Designing a minibinder against a phage DUF7173 protein

The target is a DUF7173 domain-containing protein from an uncultured Caudovirales phage.

Target sequence: MATVKELTNDWMAAKTDERLANLRRIAIEEQLVKLVSTKEEGSITTDIGDGIKVTTTGKLSYKVDRVTLDELTESWPEDIRPVRLELKVDETRLKKIRAEQPKLWSQIARAVEVKPQKTGVSIEIEE

Starting binder: SSRFDRQIREVMALLESLEERYAEVGGEDEARSERILKLIEAAQKELKIIMRLRAFEQRQEREQQ

Computed backbone of the complex, before any changes:
């Protein structure tokens, strides 16, 4: 039966392998994008034979001044304006209600499905 | 050899390859040079972690009685 120390060491070794594999993959991607066609924005697929296709996707970052954009597009039709309002559940508040406010929770419980998820594990070595 | 010895060899090989590519780019592609440098730094960080894990494992083995 494995001990906590043995499992901890096994976990850390496995995590290191995961990180090394990820670093190697990214390094290979840097070489691949020099050898196949790319776009500034959008995807290109290169058929390298043997049923293997390589797709690169050019990406641009858009940093938007929301106040200025809203002012500049104020008169635009709603379906063309590049802005939409999205209502999102505040999960922090939801968790707090479930933990601390049973009467309020009972009012909304039928709208919420609560499922257990995998327990998170993090391991650190201190100096 | 320990599992960490293999990992050290692998990260050292990766660093050697990355350093070669960094030298080949020079100043010709600033964005690519920056990305390779970040990979080198990440690999160096992993090497330090692996070395500490190996030292910790070796100490645990010496403390077994």
């Amino acid at each position: 039966m494995a001990t906590v120390k043995e499992l901890t060491n096994d976990w850390m070794a496995a995590k290191t392998d995961e990180r090394l594999a990820n670093l190697r993959r990214i390094a290979i991607e840097e070489q691949l994008v020099k050898l196949v066609s790319t776009k500034e924005e959008g995807s290109i697929t290169t058929d390298i034979g043997d049923g293997i296709k390589v797709t690169t996707t050019g990406k641009l970052s858009y940093k938007v001044d929301r106040v200025t954009l809203d002012e500049l597009t104020e008169s635009w039709p709603e379906d063309i304006r590049p802005v939409r309002l999205e209502l999102k559940v505040d999960e922090t508040r939801l968790k707090k209600i479930r933990a601390e406010q049973p009467k309020l929770w009972s009012q909304i419980a039928r709208a919420v499905e609560v499922k257990p998820q995998k327990t998170g594990v993090s391991i650190e070595i201190e100096e | 050899s320990s599992r960490f010895d293999r990992q050290i060899r692998e990260v050292m090989a990766l660093l050697e390859s990355l350093e070669e590519r960094y030298a080949e780019v020079g100043g010709e592609d600033e964005a690519r040079s920056e990305r390779i440098l970040k990979l080198i730094e990440a690999a160096q960080k992993e090497l330090k972690i692996i070395m500490r894990l190996r030292a910790f494992e070796q100490r645990q083995e010496r403390e077994q009685q």

All structures and binding effects described here, however plausible, are computed and have not been measured.

Trial 1. L18F+E46L is a large predicted loss against the starting binder, which is the template until a variant improves on it. L18, on the binder's first helix, only grazes target A27, while E46, on the second, lies against target R19 and L20 and forms a salt bridge with R19. Leucine cannot keep that bridge, but the variant has no reliable modelled placement, so neither swap can be singled out.

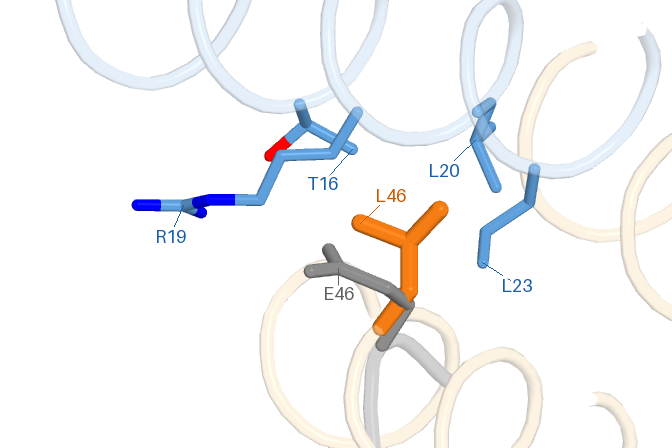
E46L overlaid on the template's pose near target R19 and L20, with the old side chain gray, the new one orange and target residues blue. Only one of the repeated predictions is pictured each time, with dashes for its possible hydrogen bonds; a bond that most other predictions lack is treated as absent in the text.

Trial 2. Q7L+E46K is strongly disfavored by the calculation. Binder Q7, on the first helix, touches target T16 and L20 and hydrogen-bonds to D17 and the backbone of A13. Leucine cannot make those bonds, and K46 would bring a positive charge toward target R19. Either might hurt, but the docking is too uncertain to tell.

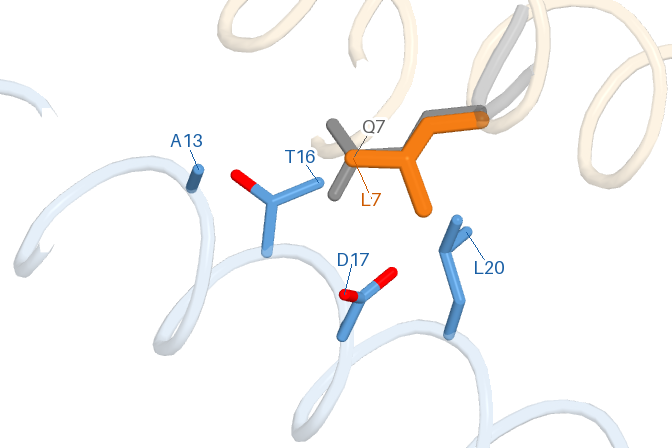
Q7L overlaid on the template's pose near target A13, T16, D17 and L20.

Trial 3. L14G+A43V is expected to reduce affinity. On the first helix, L14 brushes target L23, R24 and A27, whereas glycine makes no lasting contact. Position 43, on the second, skims target L23 as either residue, and neighboring A42 loses its hold there. Glycine may both uncover the surface and loosen the helix, though its effect is not isolated.

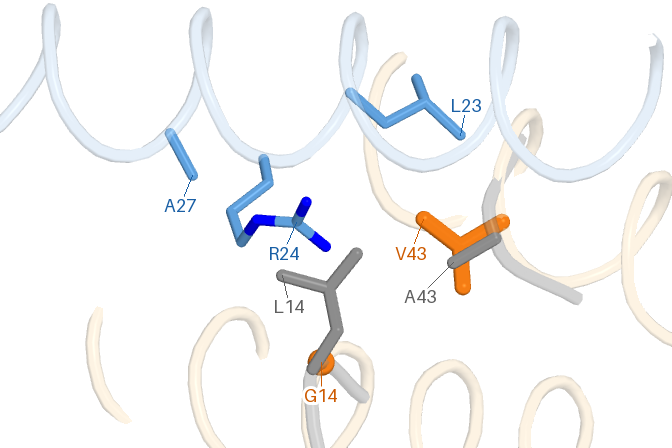
L14G and A43V near target L23, R24 and A27.

Trial 4. E46T leaves predicted affinity about the same, so the template stays. Threonine gives up the salt bridge to target R19 but still rests against L20. The bridge therefore seems dispensable, and its removal alone is unlikely to explain the earlier losses.

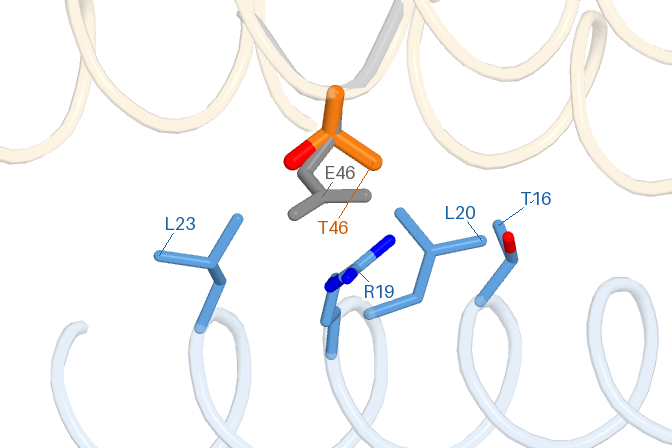
E46T near target R19 and L20.

Trial 5. A31E+E46T comes out level in the prediction. Position 31, on the second helix, stays clear of the target as either residue. T46 now hydrogen-bonds to target R19 and touches both R19 and L20, suggesting that a small polar side chain can stand in for glutamate.

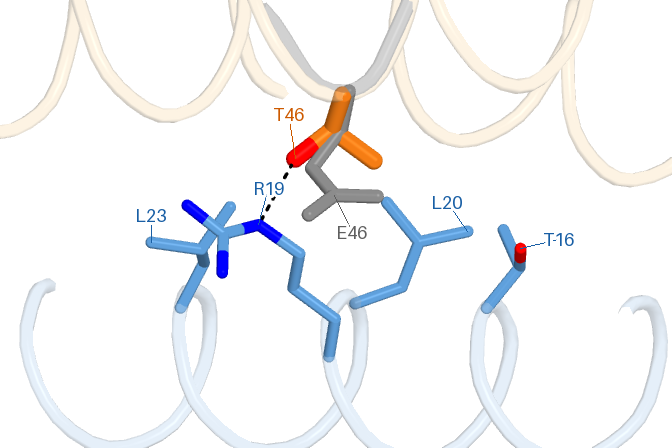
E46T beside target T16, R19, L20 and L23.

Trial 6. E10F+R21L, both on the first helix, is computed to be neutral. F10 removes a negative charge near target D17 and settles against L20 and R24. L21 still touches target Q31 but loses arginine's hydrogen bond to it. Elsewhere, binder E24 gains a salt bridge with target K34 while F4, R35 and L39 shed contacts, so gains and losses may cancel.

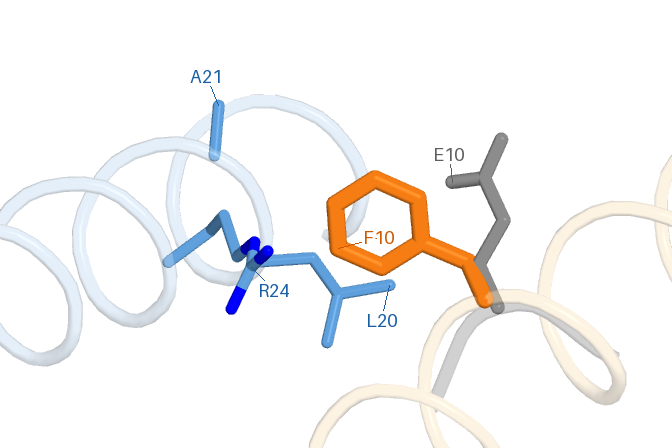
E10F near target L20, A21 and R24.

Trial 7. Q7V+R35N comes out behind in the prediction. V7 loses glutamine's hydrogen bonds and hardly reaches target T16, D17 and L20. On the second helix, the shorter, uncharged N35 abandons arginine's salt bridge to target E30. Both swaps remove polar links, and either could account for the decline.

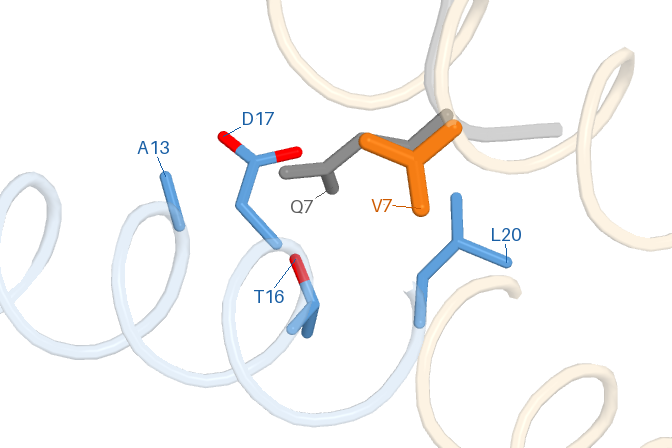
Q7V near target A13, T16, D17 and L20.

Trial 8. F4I makes no appreciable difference to predicted affinity. F4, near the start of the first helix, leans on target A13, and isoleucine makes no persistent contact. That contact apparently contributes little.

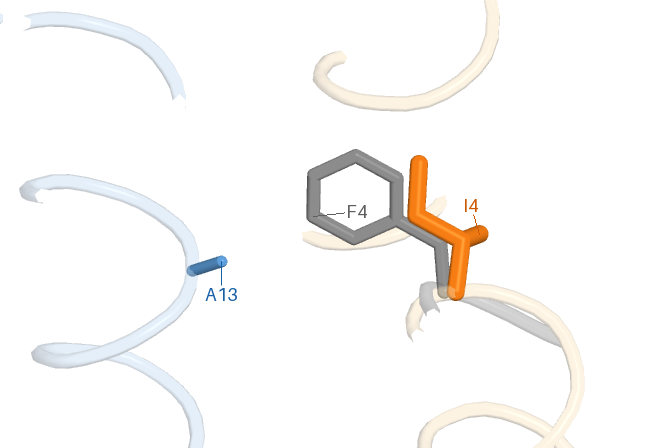
F4I near target A13.

Trial 9. E57V is expected to enhance affinity, and the variant becomes the template. Late in the second helix, E57 has no stable partner on the target, whereas valine sits against target N9. A compact nonpolar group probably covers this edge of the site better than a flexible charged one.

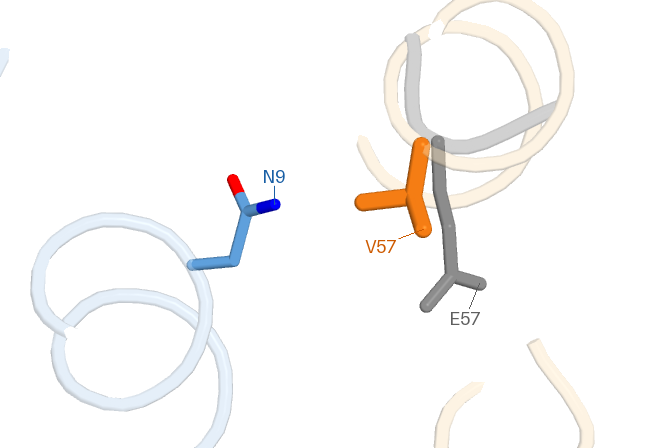
E57V near target N9.

Trial 10. R3N+R6Y is computed to be highly unfavorable. These first-helix arginines form salt bridges, R3 with target D10 and R6 with target D17, and R3 also contacts A13. N3 merely brushes A13, and Y6 finds no regular partner. The acidic patch seems to need positive charge, though the separate value of each arginine is unknown.

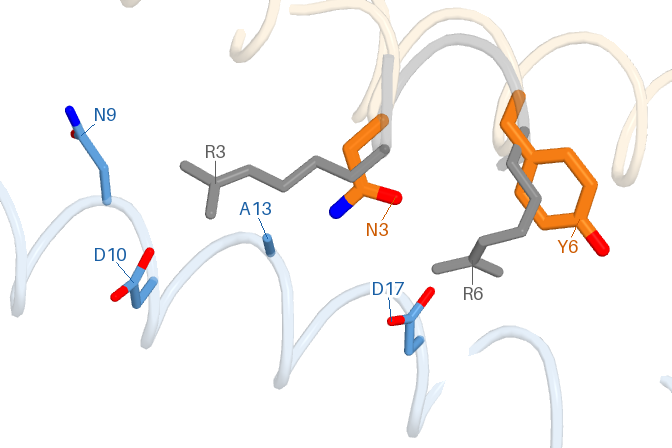
R3N and R6Y near target D10, A13 and D17.

Trial 11. R52K yields neither a predicted gain nor a loss. From the second helix, R52 hydrogen-bonds to the backbone of target I125 and forms a salt bridge with E127, both in the target's terminal loop. Lysine keeps the backbone bond and trades the E127 contact for one with I125, apparently an even exchange.

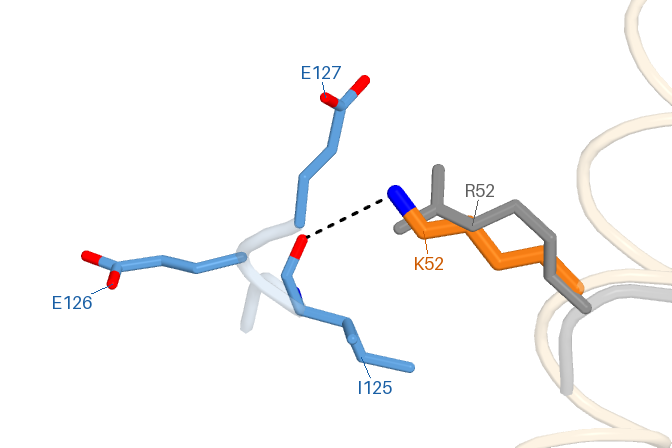
R52K near target I125, E126 and E127.

Trial 12. E46D+V57R falls far behind in the prediction. Aspartate keeps the charge facing target R19 but shortens its reach, and arginine replaces the valine against target N9 with a long charged chain. With no trustworthy model of the complex, the damage cannot be assigned to either swap.

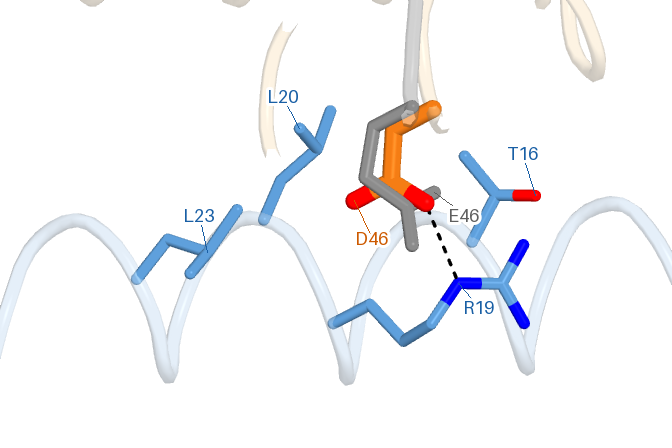
E46D overlaid on the template's pose near target R19 and L20.

Trial 13. E46T+L53Y is favored by the calculation and is carried forward as the template. T46 touches target R19 without a salt bridge. On the second helix, Y53 keeps leucine's contacts with target M12 and I125 and extends to T16, while binder F4 gains contact with M12 and Q7 a hydrogen bond to T16. Since E46T alone was neutral on the earlier template, the larger ring is the likelier source of the gain.

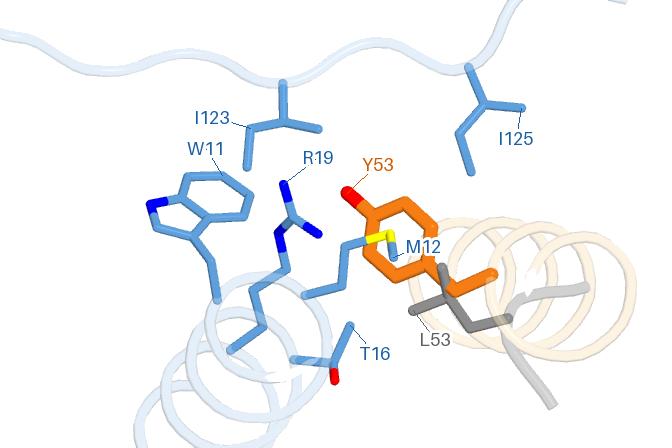
L53Y near target M12, T16 and I125.

Trial 14. R52K, on the new template, is again computed to be neutral and is not kept. Both side chains hydrogen-bond to the backbone of target I125, and lysine also nestles against that residue. Either long basic side chain seems adequate.

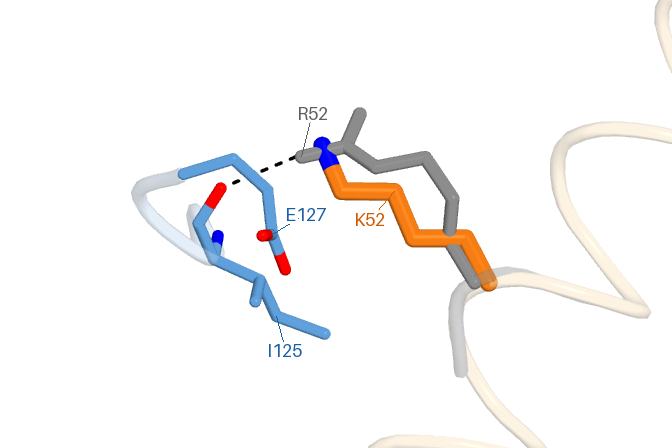
R52K near target I125 and E127.

Trial 15. Q7V+Y53V is expected to reduce affinity sharply. Valine cannot reproduce Q7's hydrogen bonds to target A13, T16 and D17, and it is much smaller than the tyrosine spanning target M12, T16 and I125. Both helices may lose their grip, but the variant cannot be placed dependably enough to check.

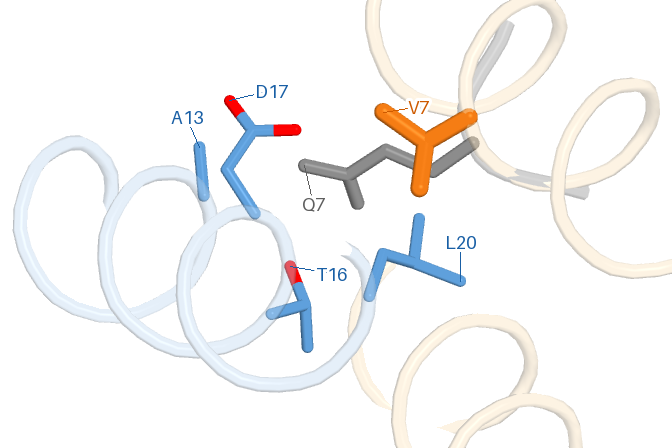
Q7V overlaid on the template's pose near target A13, T16, D17 and L20.

Trial 16. L39E leaves the prediction essentially unchanged. L39, on the second helix, covers target I26 and A27. Glutamate keeps the I26 contact but puts its charge near target E30. The contacts do not explain why this apparent repulsion is tolerated.

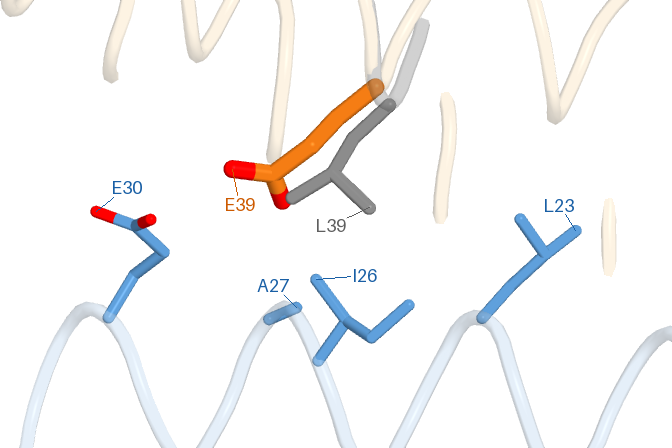
L39E near target I26, A27 and E30.

Trial 17. R32E+Y53F is a predicted loss. Early in the second helix, E32 keeps arginine's contact with target K34 and adds a salt bridge. F53 retains target M12 and I125 but loses T16, and binder Q7's hydrogen bond to T16 also disappears. Tyrosine's hydroxyl may matter, although the charge reversal could be costly despite its new bridge.

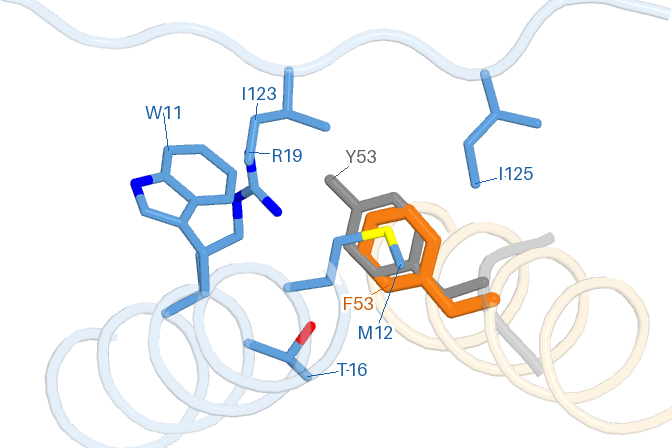
Y53F near target M12, T16 and I125.

Trial 18. V11A+R21M comes out ahead in the prediction and becomes the template. On the first helix, A11 has only a faint touch on target L20, where valine made firm contact. M21 stays against target Q31 but gives up arginine's hydrogen bonds to Q31 and the A27 backbone. Binder A42 regains contact with target L23, perhaps because the helices settle differently, but the contacts do not clearly explain the gain or credit either swap.

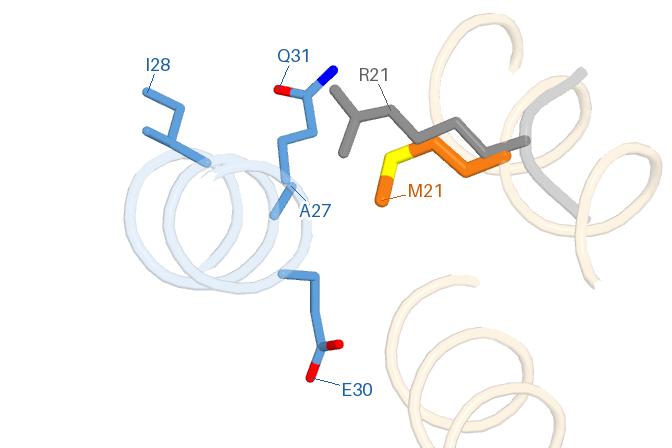
R21M near target A27, E30 and Q31.

This last template is the best design overall. It carries V11A+R21M+E46T+L53Y+E57V, has a confidently modelled interface, and is predicted to bind far better than the starting binder.

Final binder: SSRFDRQIREAMALLESLEEMYAEVGGEDEARSERILKLIEAAQKTLKIIMRYRAFVQRQEREQQ

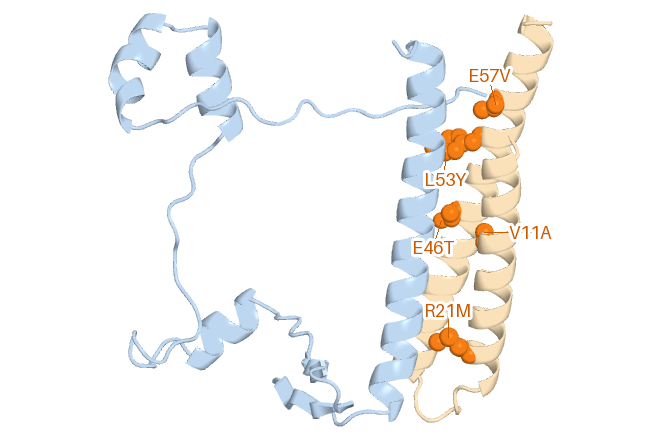
The final complex, with the target pale blue, the binder pale orange and side chains that differ from the start as orange spheres.

On the binder's first helix, the predictions favor positive side chains at positions 3 and 6, facing target D10 and D17, and glutamine at 7 to hydrogen-bond with D17 and the A13 backbone. They also favor keeping L14 against target L23, and the pairing of a small residue at 11 with methionine at 21 beside target Q31.

On the second helix, they favor arginine at 32 and 35 near target E30, glutamate or threonine at 46 beside target R19 and L20, and arginine or lysine at 52 for the backbone of target I125. Tyrosine is preferred at 53, over target M12 and I125, and valine at 57, although its contact with target N9 is not evident in the final model. Positions 4, 10, 31 and 39 tolerate the swaps tried.

The calculations argue against stripping the arginines from 3 and 6, aliphatic residues at 7, glycine at 14, leucine, lysine or aspartate at 46, valine or phenylalanine at 53, and arginine at 57. Each of these warnings comes from paired swaps, so none establishes the cost of a single residue.